The target was the GAF domain of a cGMP-specific 3',5'-cyclic phosphodiesterase from Drosophila erecta. The site was a largely helical surface with a hydrophobic center and polar, charged edges.

Target sequence: DIDVLCHKILVNVGLLTHADRGSLFLAKGTPTNKYLVAKLFDVTQKTALKDAVTRASAEEIIIPFGIGIAGMVAQTKQMINIKEAYKDARFNCEIDLKTGYKTNAILCMPICNYEGDIIGVAQIINKTNGGCFKGCMEFDEHDVEIFRRYLTFCGIGI

Starting minibinder, 84 residues: SAKERAAELAERLLRMLLEGFRSGAFRRPSGVRRILREIRRVLRYVRRQKRRTSDPEAIALFTTHIDLVRYFIRFMTRRLRRVQ

This is the structural model for those sequences.
């Protein structure tokens, strides 16, 4: 059920922001050893829930708080919105190298419950222009507000 | 437009849920019953909007919102059992 909520949120956000794909990570661990675990990975408009969950499970993606874009967002609770991932020192290109996918724009946000506790992180990558990927577009303030609104639903429902 | 209607609906639902949790209203059965009535009203509205369009993108958008609303009906129904 939670997987269904998060999947529908990512698909909806992708439709509204024109993001090429998105992923969602849940916060796990103890207060002194926190990390993110991928719950849904590389969700596009055409990605079935089963495939997104399978990708997340198969990769066993674990990101310590403070490491990479997602880990930094988890640690600081501050969103990161960047246009050119490869020019940002925090970006880890290992997944791109394995898959052949090139990440340019990233909008990454914390998922907090209504009390303000960090419970996860989600990100959307590569702004498209009506289905045509141009690689240089960035997520604007309207995209940020859309993403924030829908992730707040995740924060309540998880 | 369909996107505008969906956004307004999502914002309204989000506001009602947050206000209820932050105010403590959902600690009482009456508060939970009230939000459930409102969420069910939202569900009827979104279903009506979906039926009135043939645009595939709007249909997908409203379908996703129906799923979201149904999730929160189940979520708050579970909470009602806990506070009764």
């Amino acid at each position: 059920d939670i997987d269904v909520l998060c999947h529908k949120i990512l698909v909806n956000v992708g439709l509204l922001t024109h993001a090429d794909r998105g992923s969602l990570f849940l916060a796990k661990g103890t207060p002194t050893n926190k990390y993110l675990v991928a719950k849904l990975f590389d969700v596009t408009q055409k990605t079935a829930l089963k495939d997104a969950v399978t990708r997340a499970s198969a990769e066993e993606i674990i990101i310590p708080f403070g490491i990479g874009i997602a880990g930094m967002v988890a640690q600081t609770k501050q969103m990161i919105n960047i246009k050119e991932a490869y020019k940002d020192a925090r970006f880890n290109c290992e997944i791109d190298l394995k898959t052949g996918y090139k990440t340019n724009a990233i909008l990454c946000m914390p998922i907090c419950n209504y009390e303000g506790d960090i419970i996860g992180v989600a990100q959307i990558i590569n702004k498209t222009n009506g289905g045509c990927f141009k690689g240089c577009m960035e997520f604007d303030e309207h995209d940020v507000e859309i993403f924030r609104r829908y992730l707040t639903f995740c924060g309540i429902g998880i | 437009s369909a996107k505008e209607r969906a956004a307004e609906l999502a914002e309204r639902l989000l506001r009602m849920l947050l206000e209820g949790f932050r105010s403590g209203a959902f600690r009482r059965p009456s508060g939970v019953r009230r939000i459930l009535r409102e969420i069910r009203r939202v569900l009827r509205y979104v279903r009506r909007q979906k039926r009135r369009t043939s645009d595939p993108e709007a249909i997908a958008l409203f379908t996703t919102h129906i799923d979201l609303v149904r999730y929160f009906i189940r979520f708050m129904t579970r909470r009602l059992r806990r506070v009764q």

All structures and outcomes described here were computed, and none was measured in the laboratory. Initially, binder helix 1 lay against target Arg149, Phe153 and Ile156, while helix 3 also reached target Lys8, Asn12 and Leu16. Each mutant was made from, and compared with, the running best. Residues belong to the binder unless labelled as the target's.

## Mutant 1

Four replacements were combined: Glu11 to Leu, Arg15 to Asp, Leu17 to Ile and Thr64 to Ala. Glu11 had formed a salt bridge with target Arg149, Arg15 had lacked a stable partner, Leu17 had grazed target Phe153 and Ile156, and Thr64 had rested against target Lys8 and Asn12.

Predicted binding was much stronger, and this became the running best. In a shifted pose, Leu11 met target Ile146, Asp15 paired with target Arg149, Ile17 lay against target Phe153, and Ala64 made a backbone hydrogen bond with target Asn12. Reversing the charge near a target arginine plausibly helped, although no replacement was isolated.

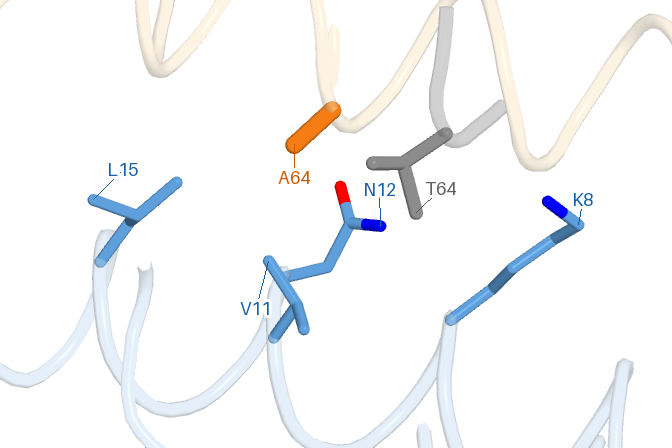
Thr64 to Ala (old side chain gray, new orange) beside target Lys8, Val11, Asn12 and Leu15 (blue). In every panel, a dashed line is a polar contact in that particular model; the description keeps to bonds found in a majority of the models.

## Mutant 2

Ala10, in marginal contact with target Tyr150, was changed to Val. The calculation favored this mutant, which was carried forward. Val10 itself remained marginal, but Leu11 moved from target Ile146 to target Arg149 and Tyr150, and Leu18 reached target Ile156, suggesting an indirect effect on how the helix sat.

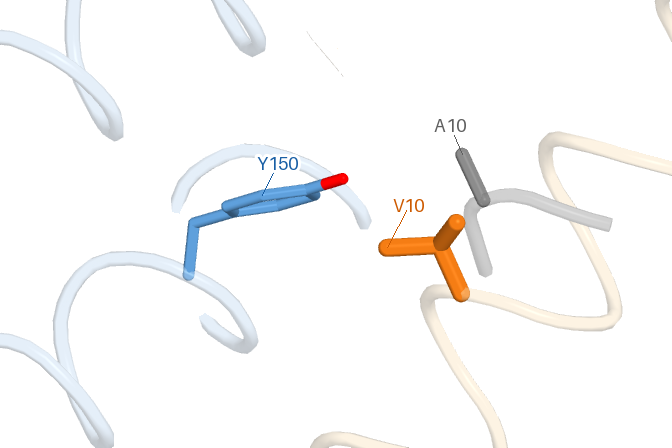
Ala10 to Val beside target Tyr150.

## Mutant 3

Leu18 to Thr shortened a side chain that covered target Thr152, Phe153 and Ile156. Predicted binding was essentially unchanged, and the running best stood. Thr18 retained only target Ile156, while Glu8 gained a salt bridge with target Arg149 and Phe21 met target Ile156, perhaps in compensation.

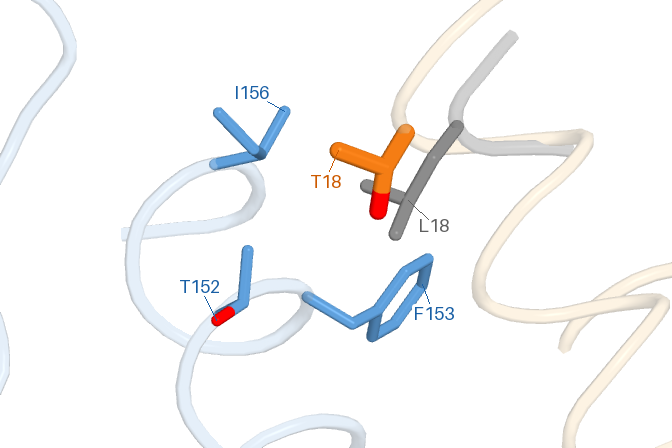
Leu18 to Thr beside target Thr152, Phe153 and Ile156.

## Mutant 4

Ala64 to Leu and Phe72 to Met altered helix 3 where it touched target Asn12 and Phe153, respectively. The pair was strongly disfavored by the calculation and was dropped. The binder could not be placed reliably. Leucine may have crowded the close approach to target Asn12, but the methionine could also have contributed.

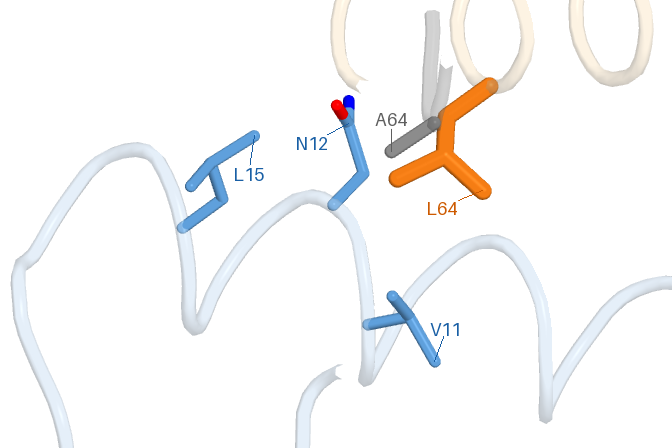
Ala64 to Leu beside target Val11, Asn12 and Leu15.

## Mutant 5

Leu14 to Trp enlarged a residue seated against target Tyr150 and Phe153. This mutant was predicted to bind far more weakly, so Leu14 stayed. No dependable pose emerged, probably because the indole ring was too large to fit against the two aromatic rings.

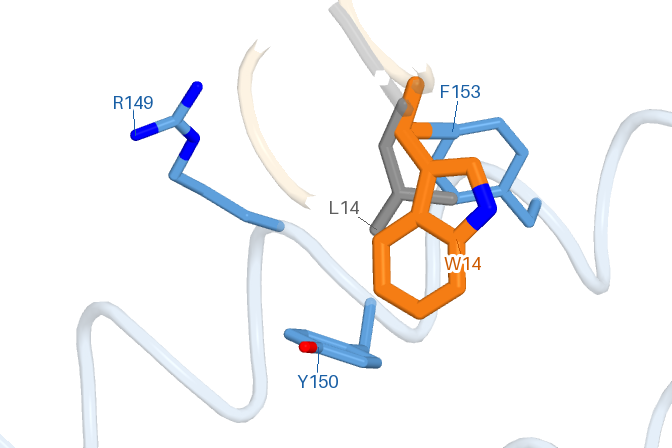
Leu14 to Trp near target Arg149, Tyr150 and Phe153.

## Mutant 6

Leu11 to Glu restored the starting residue where leucine lay against target Arg149 and Tyr150. Predicted binding was weaker, and leucine was retained. Glu11 kept both contacts and formed a salt bridge with target Arg149, but Asp15 lost its own. The two acids apparently competed for one arginine.

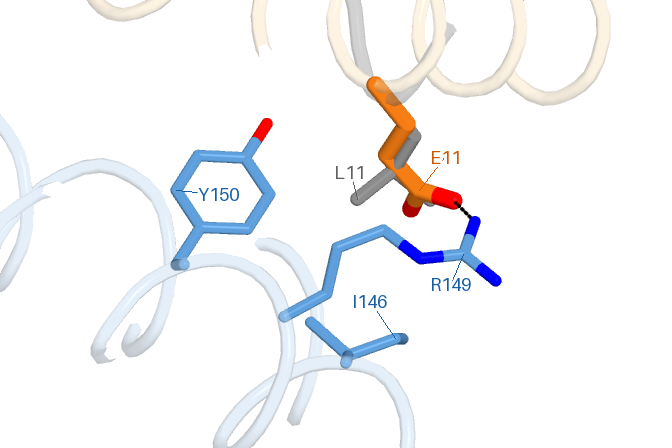
Leu11 to Glu near target Ile146, Arg149 and Tyr150.

## Mutant 7

This mutant carried Leu14 to Val, Leu18 to His, His65 to Leu and Tyr71 to Trp. Both leucines had touched target Phe153, His65 had hydrogen-bonded to target Asn12 and touched target Leu16, and Tyr71 had covered target Val4, Leu5 and Lys8.

It was expected to be a weaker binder and was set aside. Val14 preserved the leucine's contacts, and Trp71 added target Phe153, which His18 no longer reached. Leu65 had only a backbone hydrogen bond with target Asn12. Losing the interactions of the His65 side chain was one possible cause.

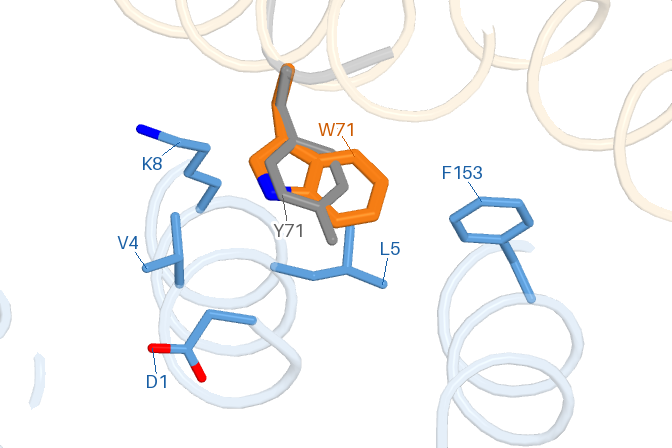
Tyr71 to Trp with target Asp1, Val4, Leu5, Lys8 and Phe153.

## Mutant 8

Leu18 to Thr was paired with Phe72 to Leu, both at positions touching target Phe153. The calculation slightly favored the pair, which became the running best. Leu72 kept that contact, Thr18 and Phe21 met target Ile156, Glu8 paired with target Arg149, and Arg22 reached target Tyr114. Because Thr18 alone had been neutral, the small gain probably involved Leu72, which may fit more easily against the target's ring.

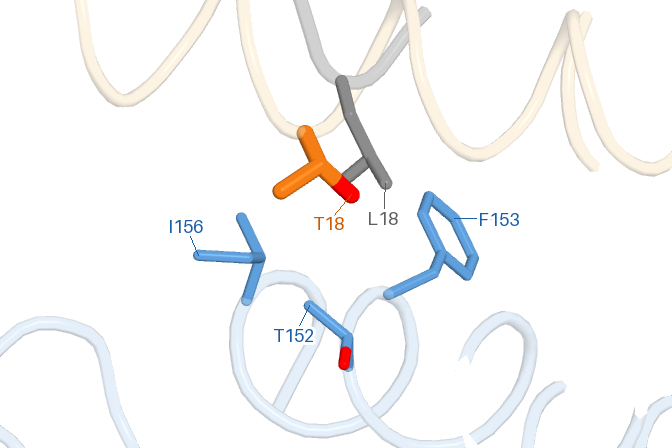
Leu18 to Thr with target Thr152, Phe153 and Ile156.

## Mutant 9

Leu11 to Trp placed a large ring at the contact with target Arg149 and Tyr150. Much weaker binding was predicted, and the replacement was discarded. With no reliable pose to inspect, excess bulk was only a likely explanation.

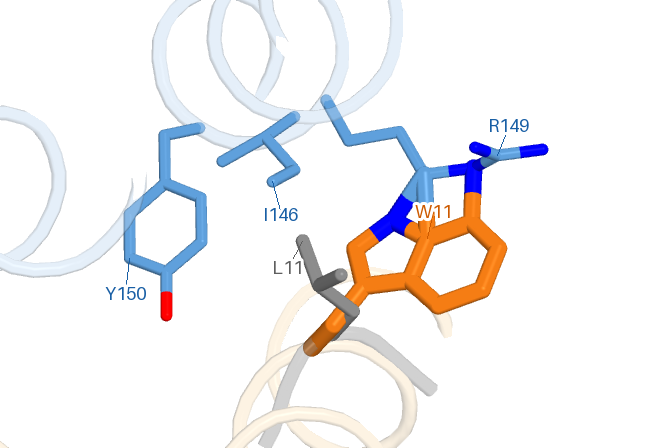
Leu11 to Trp beside target Ile146, Arg149 and Tyr150.

## Mutant 10

Leu11 to Trp was joined by Arg12 to Asp, Leu61 to Tyr and Asp67 to Tyr. Leu11 had contacted target Arg149 and Tyr150, Arg12 had brushed target Arg149, Leu61 had rested on target Leu16, and Asp67 had formed a salt bridge with target Lys8.

The calculation strongly disfavored the set, and none was kept. The binder's placement was uncertain. Trp11 alone could account for this, so little was learned about the other three.

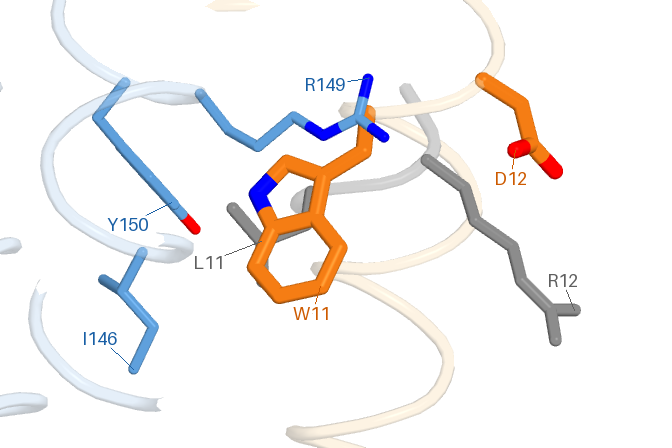
Leu11 to Trp and Arg12 to Asp near target Ile146, Arg149 and Tyr150.

## Mutant 11

The replacements were Arg22 to Leu, Leu61 to Pro, His65 to Trp and Leu68 to Trp. Arg22 had touched target Tyr114, while the other three had together engaged target Lys8, Asn12, Leu16 and Tyr150.

This was expected to be a far weaker binder, leaving the running best in place. No trustworthy pose was obtained. Proline may have disrupted helix 3, and two tryptophans may have overfilled its contact face.

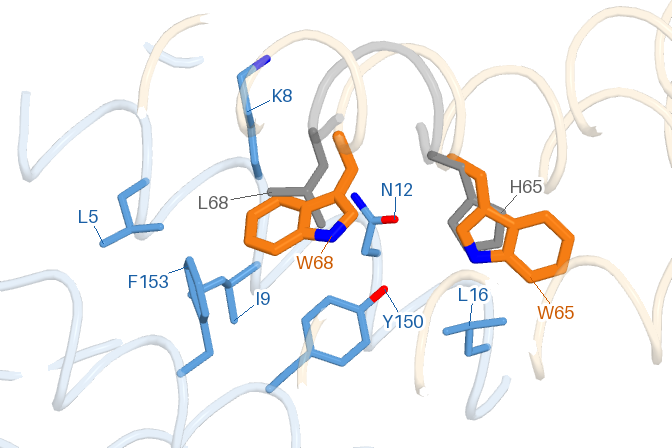
Leu68 to Trp and His65 to Trp amid target residues including Lys8, Asn12, Leu16 and Tyr150.

## Mutant 12

Val10 to Phe and Leu11 to Trp enlarged adjacent residues, the first grazing target Tyr150 and the second lying on target Arg149 and Tyr150. Predicted binding was far weaker, and neither was retained. The binder adopted a different pose, with Phe10 on target Leu5, Tyr150 and Phe153, and Trp11 on target Val4, Leu5 and Lys8. The original arrangement presumably could not hold the added bulk.

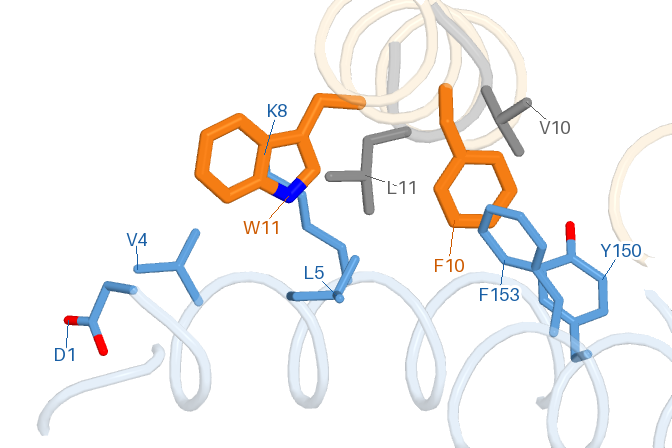
Leu11 to Trp and Val10 to Phe near target Leu5, Lys8, Tyr150 and Phe153, with the old binder overlaid on the new pose.

## Mutant 13

Leu11 to Gln and Leu14 to Val altered the two leucines spanning target Arg149, Tyr150 and Phe153. The calculation showed no clear preference, so both leucines stayed. Their contacts survived in the mutant, and Gln11 added a hydrogen bond to target Arg149. Position 11 thus appeared to tolerate a neutral polar residue, and position 14 a smaller aliphatic one.

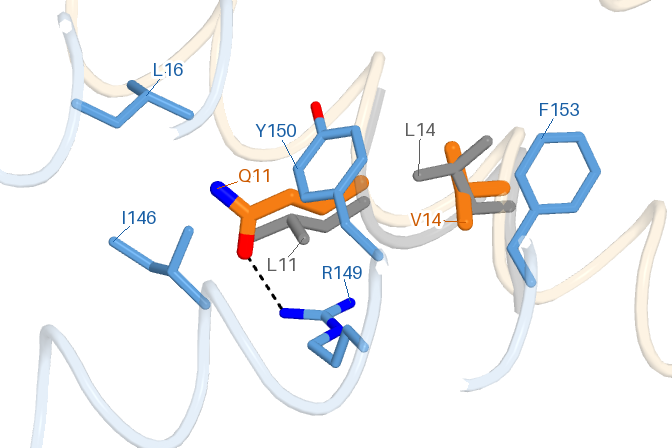
Leu11 to Gln and Leu14 to Val with target Leu16, Ile146, Arg149, Tyr150 and Phe153.

## Mutant 14

Phe21 to Met accompanied Leu68 to Arg. Phe21 had touched target Ile156, and Leu68 had sat among target Lys8, Asn12 and Tyr150. The mutant was predicted to bind much more weakly and was dropped. In a different pose, Met21 met target Leu15 and Leu16, while Arg68 hydrogen-bonded to the backbone of target Thr152. Burying a positive charge near target Lys8 may have been costly, though Arg68 was not tested alone.

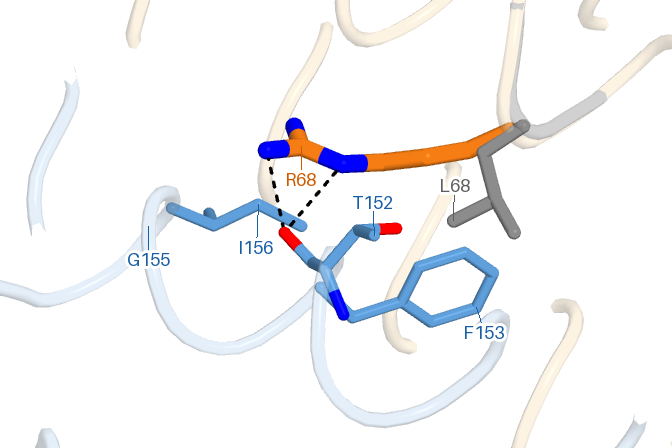
Leu68 to Arg near target Thr152, Phe153, Gly155 and Ile156, with the old binder overlaid on the new pose.

## Mutant 15

Val10 to Asp and Leu11 to Glu introduced acids where valine had grazed target Tyr150 and leucine had covered target Arg149 and Tyr150. The calculation disfavored them, and the running best stood. The pose shifted, with Asp10 hydrogen-bonding to target Tyr150 and Glu11 pairing with target Arg149. However, Glu8 lost its salt bridge, Leu14 left target Phe153, and Thr18 left target Ile156. The new polar contacts apparently did not repay these losses.

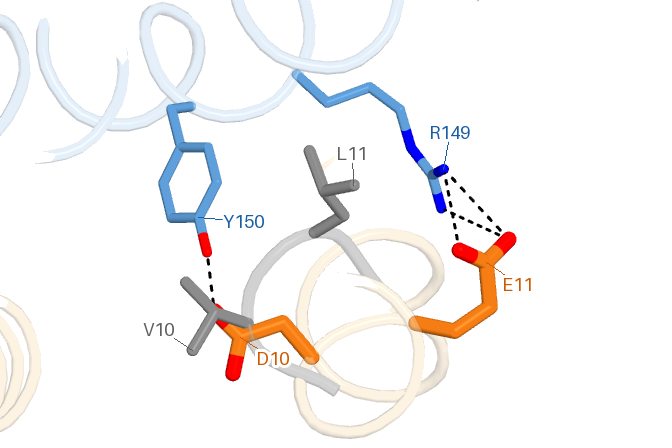
Leu11 to Glu and Val10 to Asp near target Arg149 and Tyr150, with the old binder overlaid on the new pose.

## Mutant 16

Lys3 to Arg changed a residue with no persistent target contact, and Thr18 to Val changed one touching target Ile156. Predicted binding was similar, and neither was adopted. Arg3 remained unengaged, while Val18 added target Thr152 and Phe153, contacts that seemed to matter little.

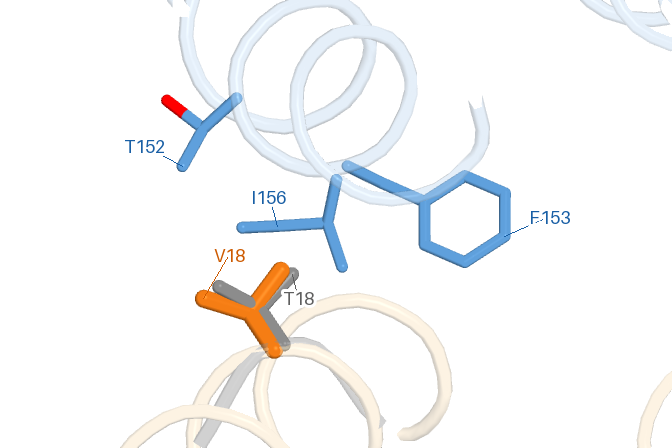
Thr18 to Val beside target Thr152, Phe153 and Ile156.

## Mutant 17

Thr18, resting on target Ile156, was changed to Asn. The mutant was expected to bind about equally well, so threonine remained. Asn18 reached the same target residues as valine had, suggesting that this position did not demand a hydrophobic side chain.

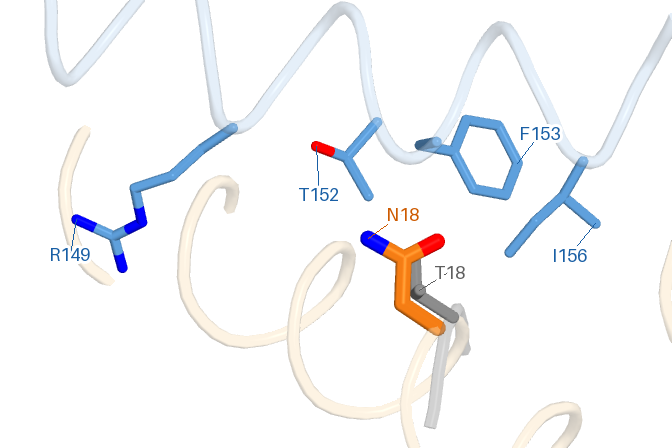
Thr18 to Asn near target Arg149, Thr152, Phe153 and Ile156.

## Mutant 18

Thr18 to Ile was combined with Glu57 to Lys. Thr18 had contacted target Ile156, and Glu57 had skimmed target His18 and Gly130. Predicted binding hardly moved, and the running best was kept. Ile18 met target Thr152 and Phe153, and Lys57 hydrogen-bonded to the backbone of target Gly130. Phe21 lost target Ile156, possibly offsetting these additions.

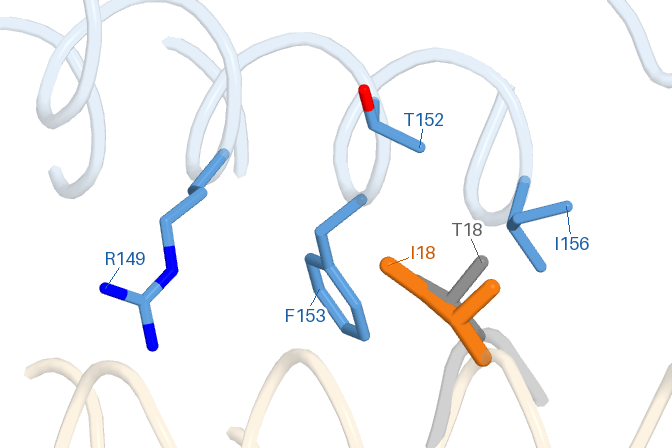
Thr18 to Ile near target Arg149, Thr152, Phe153 and Ile156.

## Overall best and target preferences

Mutant 8 was the overall best and was predicted to bind far more tightly than the start, with a confidently modelled interface. It carried Ala10 to Val, Glu11 to Leu, Arg15 to Asp, Leu17 to Ile, Leu18 to Thr, Thr64 to Ala and Phe72 to Leu.

Final sequence: SAKERAAELVLRLLDMITEGFRSGAFRRPSGVRRILREIRRVLRYVRRQKRRTSDPEAIALFTAHIDLVRYLIRFMTRRLRRVQ

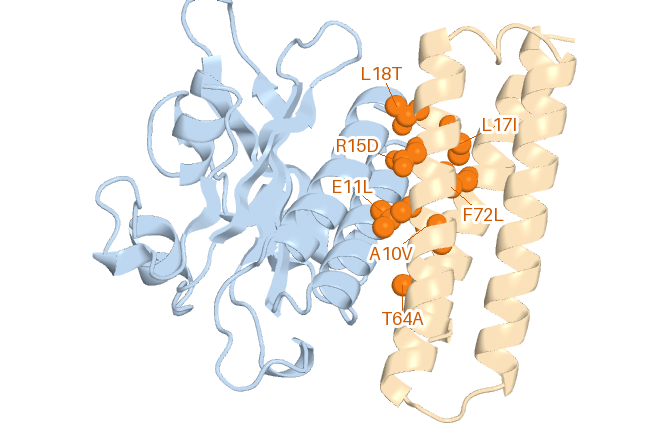
The final complex, with the target pale blue, the binder pale orange and side chains differing from the start as orange spheres.

The predictions favored moderately sized aliphatic residues around target Tyr150 and Phe153, supplied by Leu11, Leu14, Ile17, Leu68 and Leu72, with Val10 at the margin. At the edges of the best model, Glu8 and Asp15 paired with target Arg149, and Asp67 with target Lys8. Ala64 and His65 hydrogen-bonded to target Asn12, while Leu61 and Tyr71 covered nearby hydrophobic surface, although these contributions were not separated. Position 18 accepted leucine, threonine, valine, asparagine or isoleucine.

The predictions argued against tryptophan at position 11 or 14 and against an acid at position 11, even though it formed a salt bridge. Less certainly, since these were tested only in combinations, they disfavored proline at position 61, added bulk at 64, 65 or 68, and a positive charge at 68.